# Antibody mutations against an ASCH domain-containing protein

Target (Acidobacteriota ASCH domain-containing protein; residues written without a prefix): MSTLPFDLFWAWLRQHPNCVQRVGTPKGALYDDDDLHWHLGEDGPRMVVQLIRGKRVVGEVVVDPEEITYVESLGEEQEGEHLFEAIKETKSRRLAAYYFVVAHGMVDEEEPSPPHGAVH

Starting Fv (heavy chain H:, light chain L:, each numbered sequentially): VH: QVQLVQSGAEVKKPGASVKVSCRASGYTFTDYGISWVRQAPGQGLEWMGWIDPEDGDTDYSQKLQGRVTMTTDTSTNTVYMELRTLQSDDTAVYYCARSGYYYTSSSEQFGMDVWGQGTTVTVSS VL: DVVMTQSPLSLPVTLGQPASISCRSSQSIPKKLAWGSLNWFQQGPGQSPRRLIYKISNRDSGVPDRFSGSGSGTDFTLKISRVEAEDVGVYYCMQTMQFPFTFGGGTKVEIK

Predicted complex (target, then binder):
Amino acid sequence: MSTLPFDLFWAWLRQHPNCVQRVGTPKGALYDDDDLHWHLGEDGPRMVVQLIRGKRVVGEVVVDPEEITYVESLGEEQEGEHLFEAIKETKSRRLAAYYFVVAHGMVDEEEPSPPHGAVH
Amino acid sequence: QVQLVQSGAEVKKPGASVKVSCRASGYTFTDYGISWVRQAPGQGLEWMGWIDPEDGDTDYSQKLQGRVTMTTDTSTNTVYMELRTLQSDDTAVYYCARSGYYYTSSSEQFGMDVWGQGTTVTVSS
Amino acid sequence: DVVMTQSPLSLPVTLGQPASISCRSSQSIPKKLAWGSLNWFQQGPGQSPRRLIYKISNRDSGVPDRFSGSGSGTDFTLKISRVEAEDVGVYYCMQTMQFPFTFGGGTKVEIK
């Protein structure tokens, strides 16, 4: 279990949108499917995750960076799927504000790790 | 001792409203949300909605959207659930349950770990 | 909505025998999600529900160790290693991964 800054996590996701499989909040989640693709966008201070079918946005999660202190990597949930949680932490309290299921783990920018199964 | 105590049974006619209270004690009221769950006679459990007493944020099941309102009173540590335009199929036992918002390494967000005793609402013509 | 499907709906059990209740979700439920993810409740006759298990396999305080939860992905199981008379009631699984929180349809455990 490791933590990383949200800025780094977000930048990585934007460069790898095809790895996103799910983005969730308590209010709901966006689920990947064969005919969908992901767009992670910024419009000023507004950060959004959009799920797109063809040219139409069919789902959206607004990401509020003020609700995120750091991202926690919770590791592999099942083969090739990794769970990340965006955590708001104040004093002695923690809140998971968003979660992300990603097809494979992030490569640490300071210690890059290639996917193990794909290399063998 | 963490405790949720609900108001007493209600008998209502179709078209009326009911407001059920849930008073919390034994913990910091604004640290935990409250979910409402109902159970029709002989049926399973149905989640109705959730309220965060810290900021009043709510989320209601789509089935009940427009008919349900949840509010809090932090001076009395009480959550209220109001269901309007009652019909006979709203006859049920209504439960409040503590449904966290914050967590620690040994606890969970949104667990329903403590339940009220239930409030029977009967809607009959 | 995340649909939770329980089986069996009715489970007659002889005292002292094991019982197993299945719960299946329409979406994968992450095991480590902070939101409590998959829970099990027990409701005795005329009583409020009582949480037995949270986060798939963690027993609540005061829950006997004959109760155990397991599973991953979309398939989850509650086991009672040796049923006692006080275990009579209806058991529900529930997901807290997202609103609306949804329960399984219930499994009625009864003796005989």
């Amino acid at each position: 279990m490791s933590t990383l800054p949200f800025d780094l996590f977000w930048a990585w996701l934007r460069q790898h949108p095809n790895c996103v499989q799910r983005v969730g909040t308590p209010k709901g989640a966006l689920y990947d499917d064969d005919d969908l693709h992901w767009h992670l966008g910024e419009d000023g201070p507004r950060m959004v995750v959009q799920l797109i079918r063809g040219k139409r946005v069919v789902g959206e999660v607004v990401v509020d960076p003020e609700e995120i202190t750091y991202v926690e990597s919770l590791g592999e949930e099942q083969e090739g799927e990794h769970l990340f949680e965006a955590i708001k932490e104040t004093k002695s309290r923690r809140l998971a504000a968003y979660y992300f299921v990603v097809a494979h783990g992030m490569v640490d920018e300071e210690e890059p790790s290639p996917p193990h199964g794909a290399v063998h | 001792q963490v405790q949720l105590v609900q108001s007493g049974a209600e008998v209502k006619k179709p078209g009326a409203s009911v407001k059920v209270s849930c008073r919390a004690s034994g913990y910091t009221f604004t640290d935990y949300g409250i979910s409402w769950v109902r159970q029709a006679p002989g049926q399973g459990l149905e989640w109705m909605g959730w309220i965060d007493p810290e900021d009043g944020d709510t989320d209601y099941s789509q089935k009940l959207q427009g008919r349900v309102t949840m509010t809090t009173d932090t001076s009395t540590n009480t959550v209220y659930m109001e269901l309007r335009t009652l019909q006979s199929d709203d006859t049920a036992v209504y439960y409040c349950a503590r449904s966290g918002y914050y967590y620690t390494s040994s606890s969970e967000q949104f667990g329903m770990d403590v339940w009220g005793q239930g409030t029977t609402v009967t809607v009959s013509s | 909505d995340v649909v939770m499907t329980q089986s069996p709906l009715s489970l007659p059990v002889t005292l002292g025998q094991p019982a197993s209740i299945s719960c299946r979700s329409s979406q994968s439920i992450p095991k480590k999600l902070a939101w409590g993810s998959l829970n099990w409740f027990q409701q005795g006759p005329g009583q409020s529900p009582r949480r037995l298990i949270y986060k798939i396999s963690n027993r609540d305080s005061g829950v006997p160790d004959r109760f155990s939860g397991s599973g991953s992905g979309t398939d989850f199981t509650l086991k009672i290693s040796r049923v006692e008379a006080e275990d009579v009631g209806v058991y529900y699984c529930m997901q807290t991964m997202q609103f609306p929180f949804t329960f399984g349809g219930g499994t009625k455990v009864e003796i005989k």

Every structure and binding verdict here comes from computation rather than experiment.

## H:E54→Y + H:Q109→R + L:P30→L + L:K32→N

Q: H:E54 has no steady contact, H:Q109 hydrogen-bonds to A96's backbone, L:P30 rests on E77, and L:K32 engages L74 and E77. Do these mutations help or harm predicted binding?

A: They help, and this becomes the parent, the best design so far. H:Y54 hydrogen-bonds to S92 and meets R93, while L:L30 nestles among R22, E77, Y99 and V101. L:N32 keeps E77 but loses L74, and H:R109 disengages. Added packing may explain the gain, though no mutation is isolated.

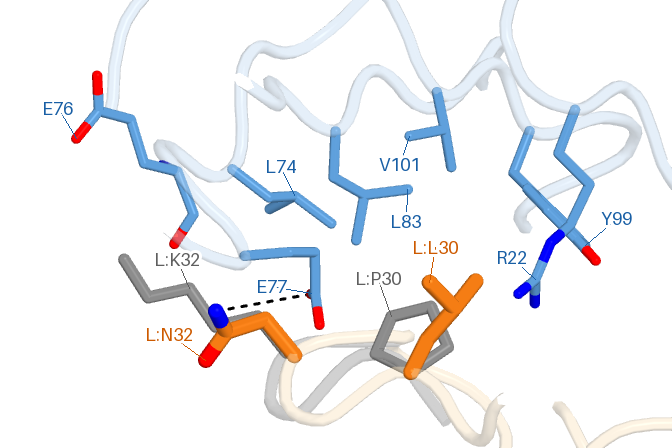
L:K32→N + L:P30→L near R22, E77, Y99 and V101, with old side chains gray, new ones orange and target residues blue. In every panel, a dashed line is a polar contact in that particular model; only those that persist from model to model count as bonds in the text.

## H:Y54→D + H:Y101→G + L:S28→G + L:L30→F

Q: In the parent, H:Y54 contacts S92 and R93, H:Y101 touches P26, L:S28's backbone bonds to R22, and L:L30 fills its patch. Is modelled binding better afterward?

A: No, it's worse, so the parent stays. H:D54 forms a salt bridge with R93 and L:F30 adds L83, but the glycines make little or no contact, which may outweigh those gains.

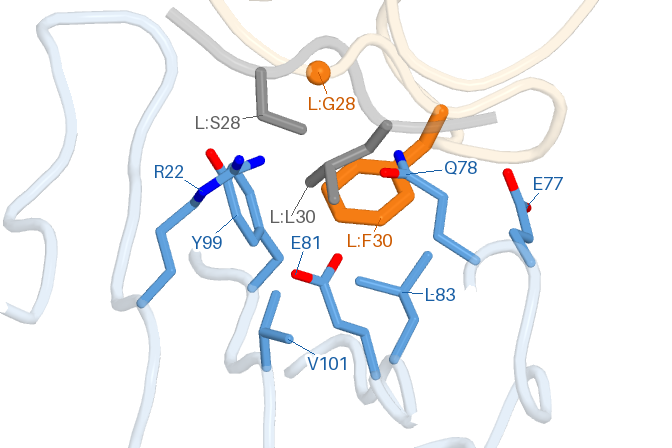
L:L30→F + L:S28→G near R22, E77 and L83.

## H:Y102→N + L:L30→F + L:A34→F + L:W35→H

Q: H:Y102 covers R93 and L95, L:L30 occupies its patch, L:A34's backbone bonds to E85, and L:W35 spans T25, P26, A96 and Y99. Does this set improve predicted binding?

A: No, it weakens it. L:F34 gains packing along R94–A96, but H:N102 only grazes the target, L:H35 loses T25, and L:F30 trades R22 and Y99 for L83. Shrinking the aromatics may cost too much coverage.

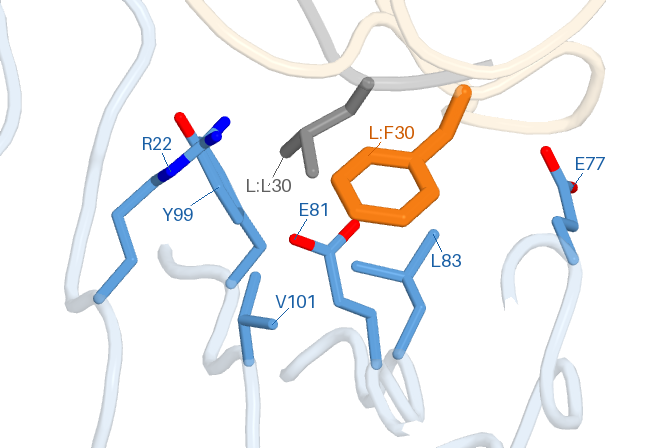
L:L30→F near R22, L83 and V101.

## H:Y54→R + H:Y102→S + L:F99→D

Q: H:Y54 and H:Y102 both lean on R93, and L:F99 holds P26 through side chain and backbone. Is this a predicted gain-of-binding variant?

A: No, it loses binding. H:R54 brings positive charge near R93, H:S102 merely brushes L95, and L:D99 retains only the backbone bond. Lost nonpolar contact is a plausible cause.

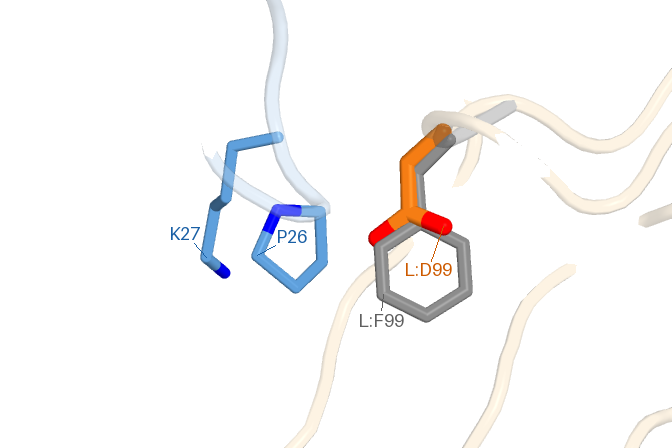
L:F99→D beside P26 and K27.

## H:Y103→W

Q: H:Y103 only skims R94 and L95. Does tryptophan help or harm modelled binding?

A: Neither, really, and the parent stays. H:W103 just skims R94, so the larger ring apparently finds nothing to fill.

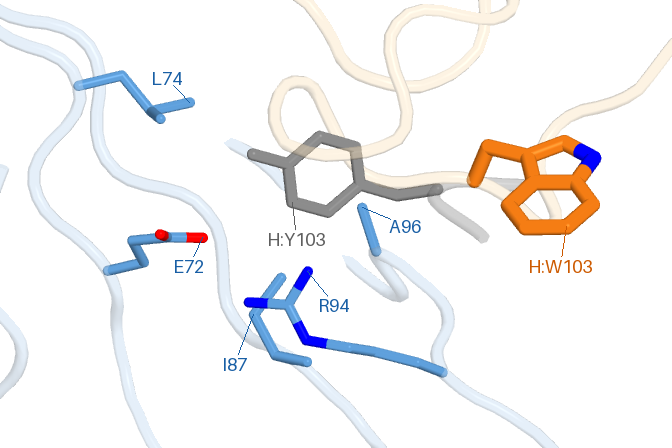
H:Y103→W near R94 and A96.

## L:L30→H

Q: L:L30 sits against R22, E77, Y99 and V101. Is predicted binding better with histidine?

A: No, it's far worse. L:H30 hydrogen-bonds to R22 and E77, but packs only against V101. Polar bonds, which compete with water, seem a poor substitute for leucine's nonpolar fit.

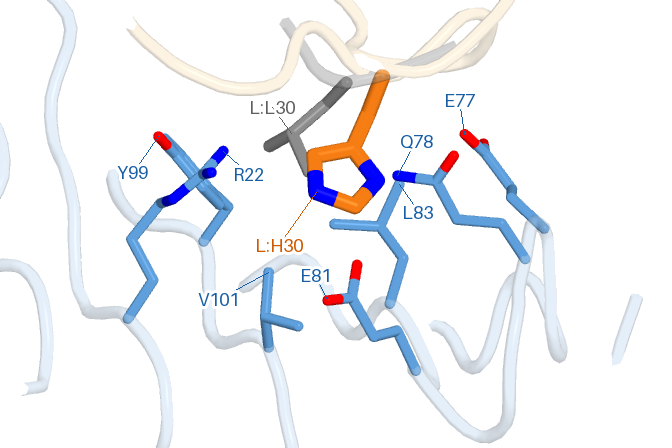
L:L30→H among R22, E77, Y99 and V101.

## H:Y54→R

Q: H:Y54 bonds to S92 and lies against R93. Does arginine alone improve computed binding?

A: No, it's roughly neutral and is not kept. H:R54 still meets R93 despite their like charges, while the S92 bond and H:D52's salt bridge to R93 disappear. The contacts don't explain this tolerance, but it points to H:Y102→S or L:F99→D in the earlier loss.

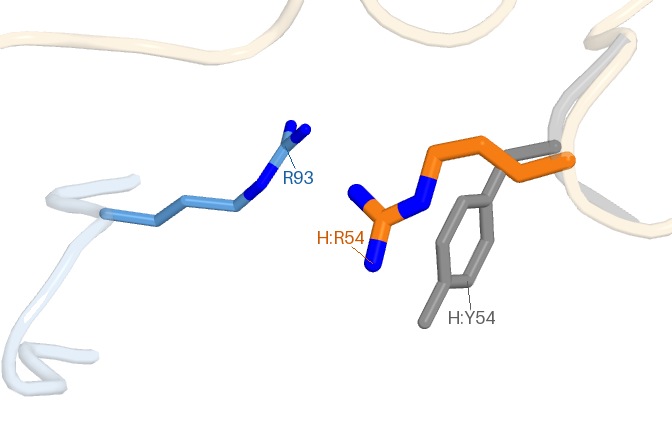
H:Y54→R beside R93, with the old binder laid onto the new pose.

## L:L33→K

Q: L:L33 rests on Y99. Should lysine count as a predicted gain in binding?

A: No, it's a loss. L:K33 forms a salt bridge with E85 but leaves Y99, and H:Y54's bond to S92 lapses. The charge pair probably fails to repay the lost hydrophobic contact.

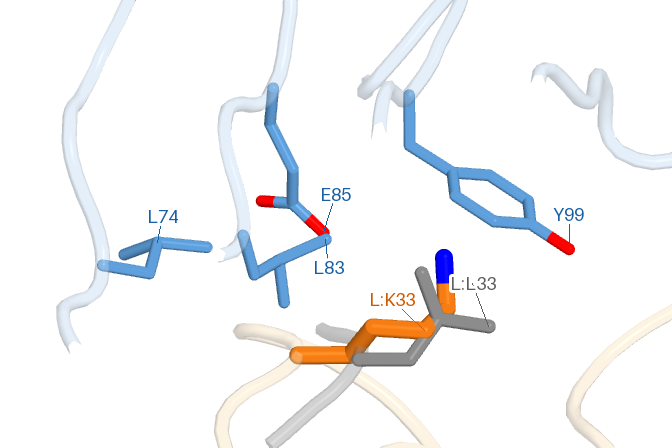
L:L33→K near E85 and Y99.

## H:T30→D + H:T58→Y + L:W35→V + L:F99→W

Q: H:T30 grazes R93, H:T58 grazes K27, L:W35 spans T25, P26, A96 and Y99, and L:F99 holds P26. Do these mutations help or harm predicted binding?

A: They harm it greatly. H:D30's backbone bonds to R93 and L:W99 adds K27, but H:Y58 and L:V35 make no lasting contact. Removing L:W35's broad ring is the likeliest cause, though it is not tested alone.

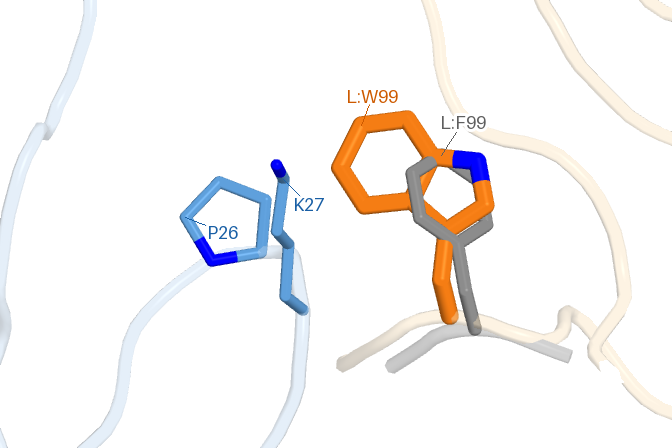
L:F99→W beside P26 and K27.

## H:D59→Y + L:S28→E + L:L30→R

Q: H:D59 forms a salt bridge with K27, L:S28's backbone bonds to R22, and L:L30 fills its patch. Is modelled binding better afterward?

A: No, it's much worse. H:Y59 loses K27, and L:E28 approaches the similarly charged E81. L:R30 pairs with E77 and E81 but abandons R22 and Y99, echoing histidine's lost packing. Any of these could contribute.

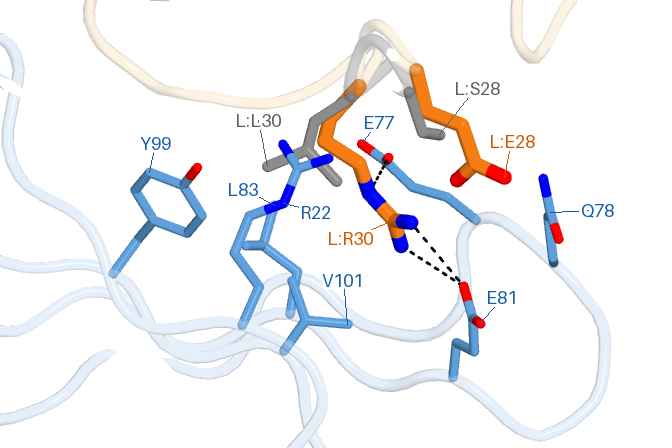
L:L30→R + L:S28→E near R22, E77 and E81.

## L:M97→Q

Q: L:M97 lightly touches R22, P26, Y31 and Y99. Does glutamine improve predicted binding?

A: Yes, and this becomes the parent. L:Q97's own contacts remain faint, but L:Q27 now hydrogen-bonds to Y31 and H:R109 settles against L95. The benefit may be indirect.

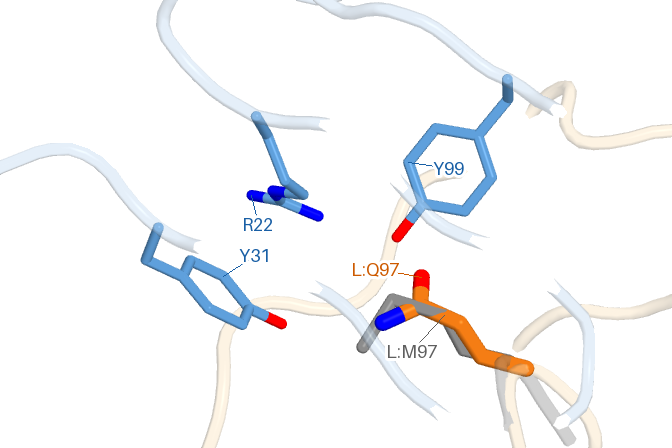
L:M97→Q near R22, Y31 and Y99.

## H:Y103→T

Q: H:Y103 now rests on S92. Does threonine make a predicted gain-of-binding variant?

A: No, binding is about unchanged, and the parent stays. H:T103 only brushes R94, suggesting that a ring here contributes little.

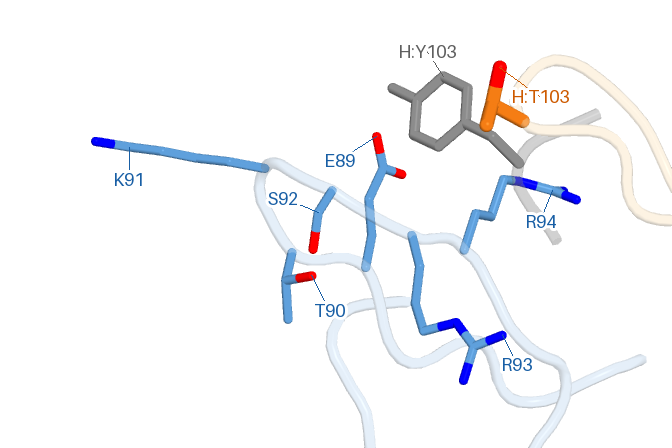
H:Y103→T near S92 and R94.

## H:D52→S + H:Y103→F + L:L33→F + L:F99→V

Q: H:D52 forms a salt bridge with R93, H:Y103 touches S92, L:L33 meets Y99, and L:F99 holds P26. Does this set help or harm modelled binding?

A: It harms it severely. No reliable bound arrangement emerges, so there are no new contacts to explain the loss or assign blame.

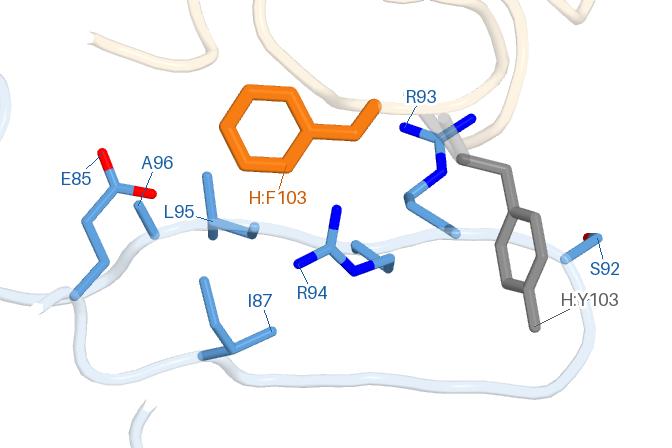
H:Y103→F near S92, R93 and R94.

## H:S99→G + H:Y102→V + H:Y103→T

Q: H:S99 has no steady contact, H:Y102 covers R93 and L95, and H:Y103 touches S92. Is predicted binding better afterward?

A: Better, yes, and this becomes the parent. H:V102 preserves the packing and adds a backbone-to-backbone hydrogen bond with R94. H:G99 makes no steady contact and H:T103 only faint ones. Valine favors extended backbones and may suit this target strand, though glycine could also help reshape the loop.

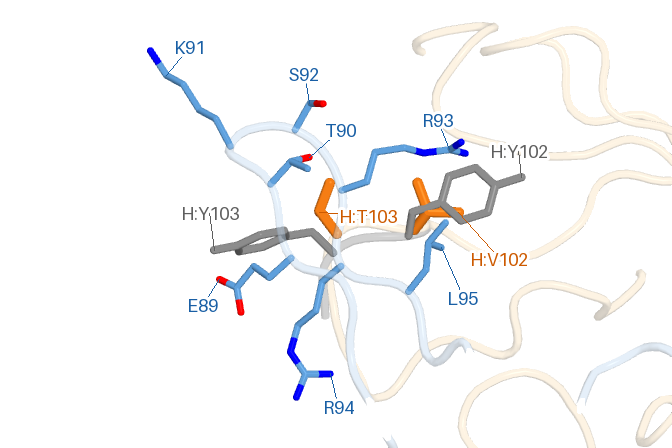
H:Y102→V + H:Y103→T along S92–L95.

## L:Q27→R + L:K31→H + L:L33→K + L:F99→Y

Q: L:Q27 bonds to Y31, L:K31's backbone bonds to E77, L:L33 meets Y99, and L:F99 covers P26 and K27. Does this set improve computed binding?

A: No, it makes it far worse. L:H31 adds an E77 bond, L:K33 touches L83 and Y99, and L:Y99 preserves its contacts. However, L:R27 loses the Y31 bond, and H:V102 releases R93–L95. Those losses may matter, as may placing lysine's charge on a nonpolar surface.

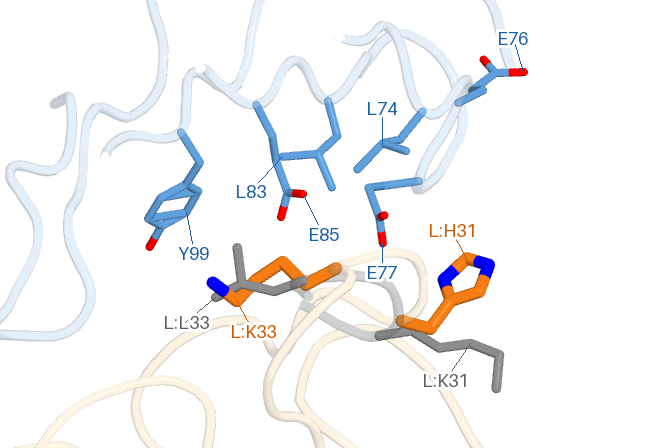
L:L33→K + L:K31→H near E77, L83 and Y99.

## The resulting design

The best design carries H:E54→Y + H:S99→G + H:Y102→V + H:Y103→T + H:Q109→R + L:P30→L + L:K32→N + L:M97→Q. It is predicted to bind far better than the start, with a confidently modelled interface.

Final sequence: VH: QVQLVQSGAEVKKPGASVKVSCRASGYTFTDYGISWVRQAPGQGLEWMGWIDPYDGDTDYSQKLQGRVTMTTDTSTNTVYMELRTLQSDDTAVYYCARGGYVTTSSSERFGMDVWGQGTTVTVSS VL: DVVMTQSPLSLPVTLGQPASISCRSSQSILKNLAWGSLNWFQQGPGQSPRRLIYKISNRDSGVPDRFSGSGSGTDFTLKISRVEAEDVGVYYCMQTQQFPFTFGGGTKVEIK

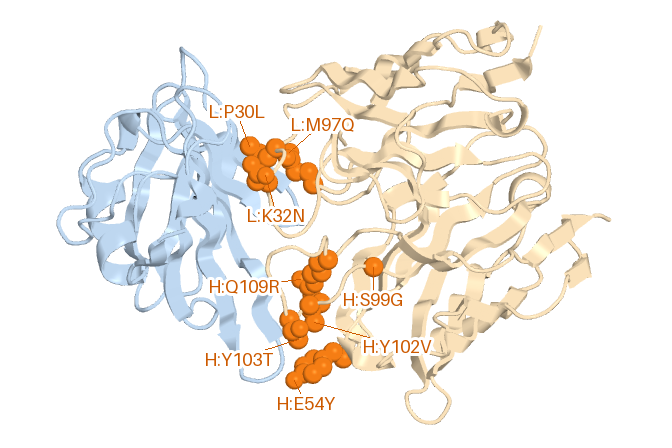
The final complex, with the target pale blue, the binder pale orange and side chains differing from the start as orange spheres.

## What this target wants

The predictions favor nonpolar packing from the light chain, especially around the target's Y99: leucine at L:30 and L:33, and tryptophan at L:35. Single mutations support the leucines, while evidence for tryptophan, and for an aromatic at L:99 against P26, comes from combinations.

Around that packing, they favor glutamine at L:97 and L:27, both bonding to Y31 in the final model, and light-chain hydrogen bonds to R22, E77 and E85. In the heavy chain, the best design places valine at H:102 along R93–L95, with aspartates at H:52 and H:59 facing R93 and K27. H:54 and H:103 appear more tolerant.

The models argue against trading nonpolar contact for polar or charged groups, even when a new hydrogen bond or salt bridge forms.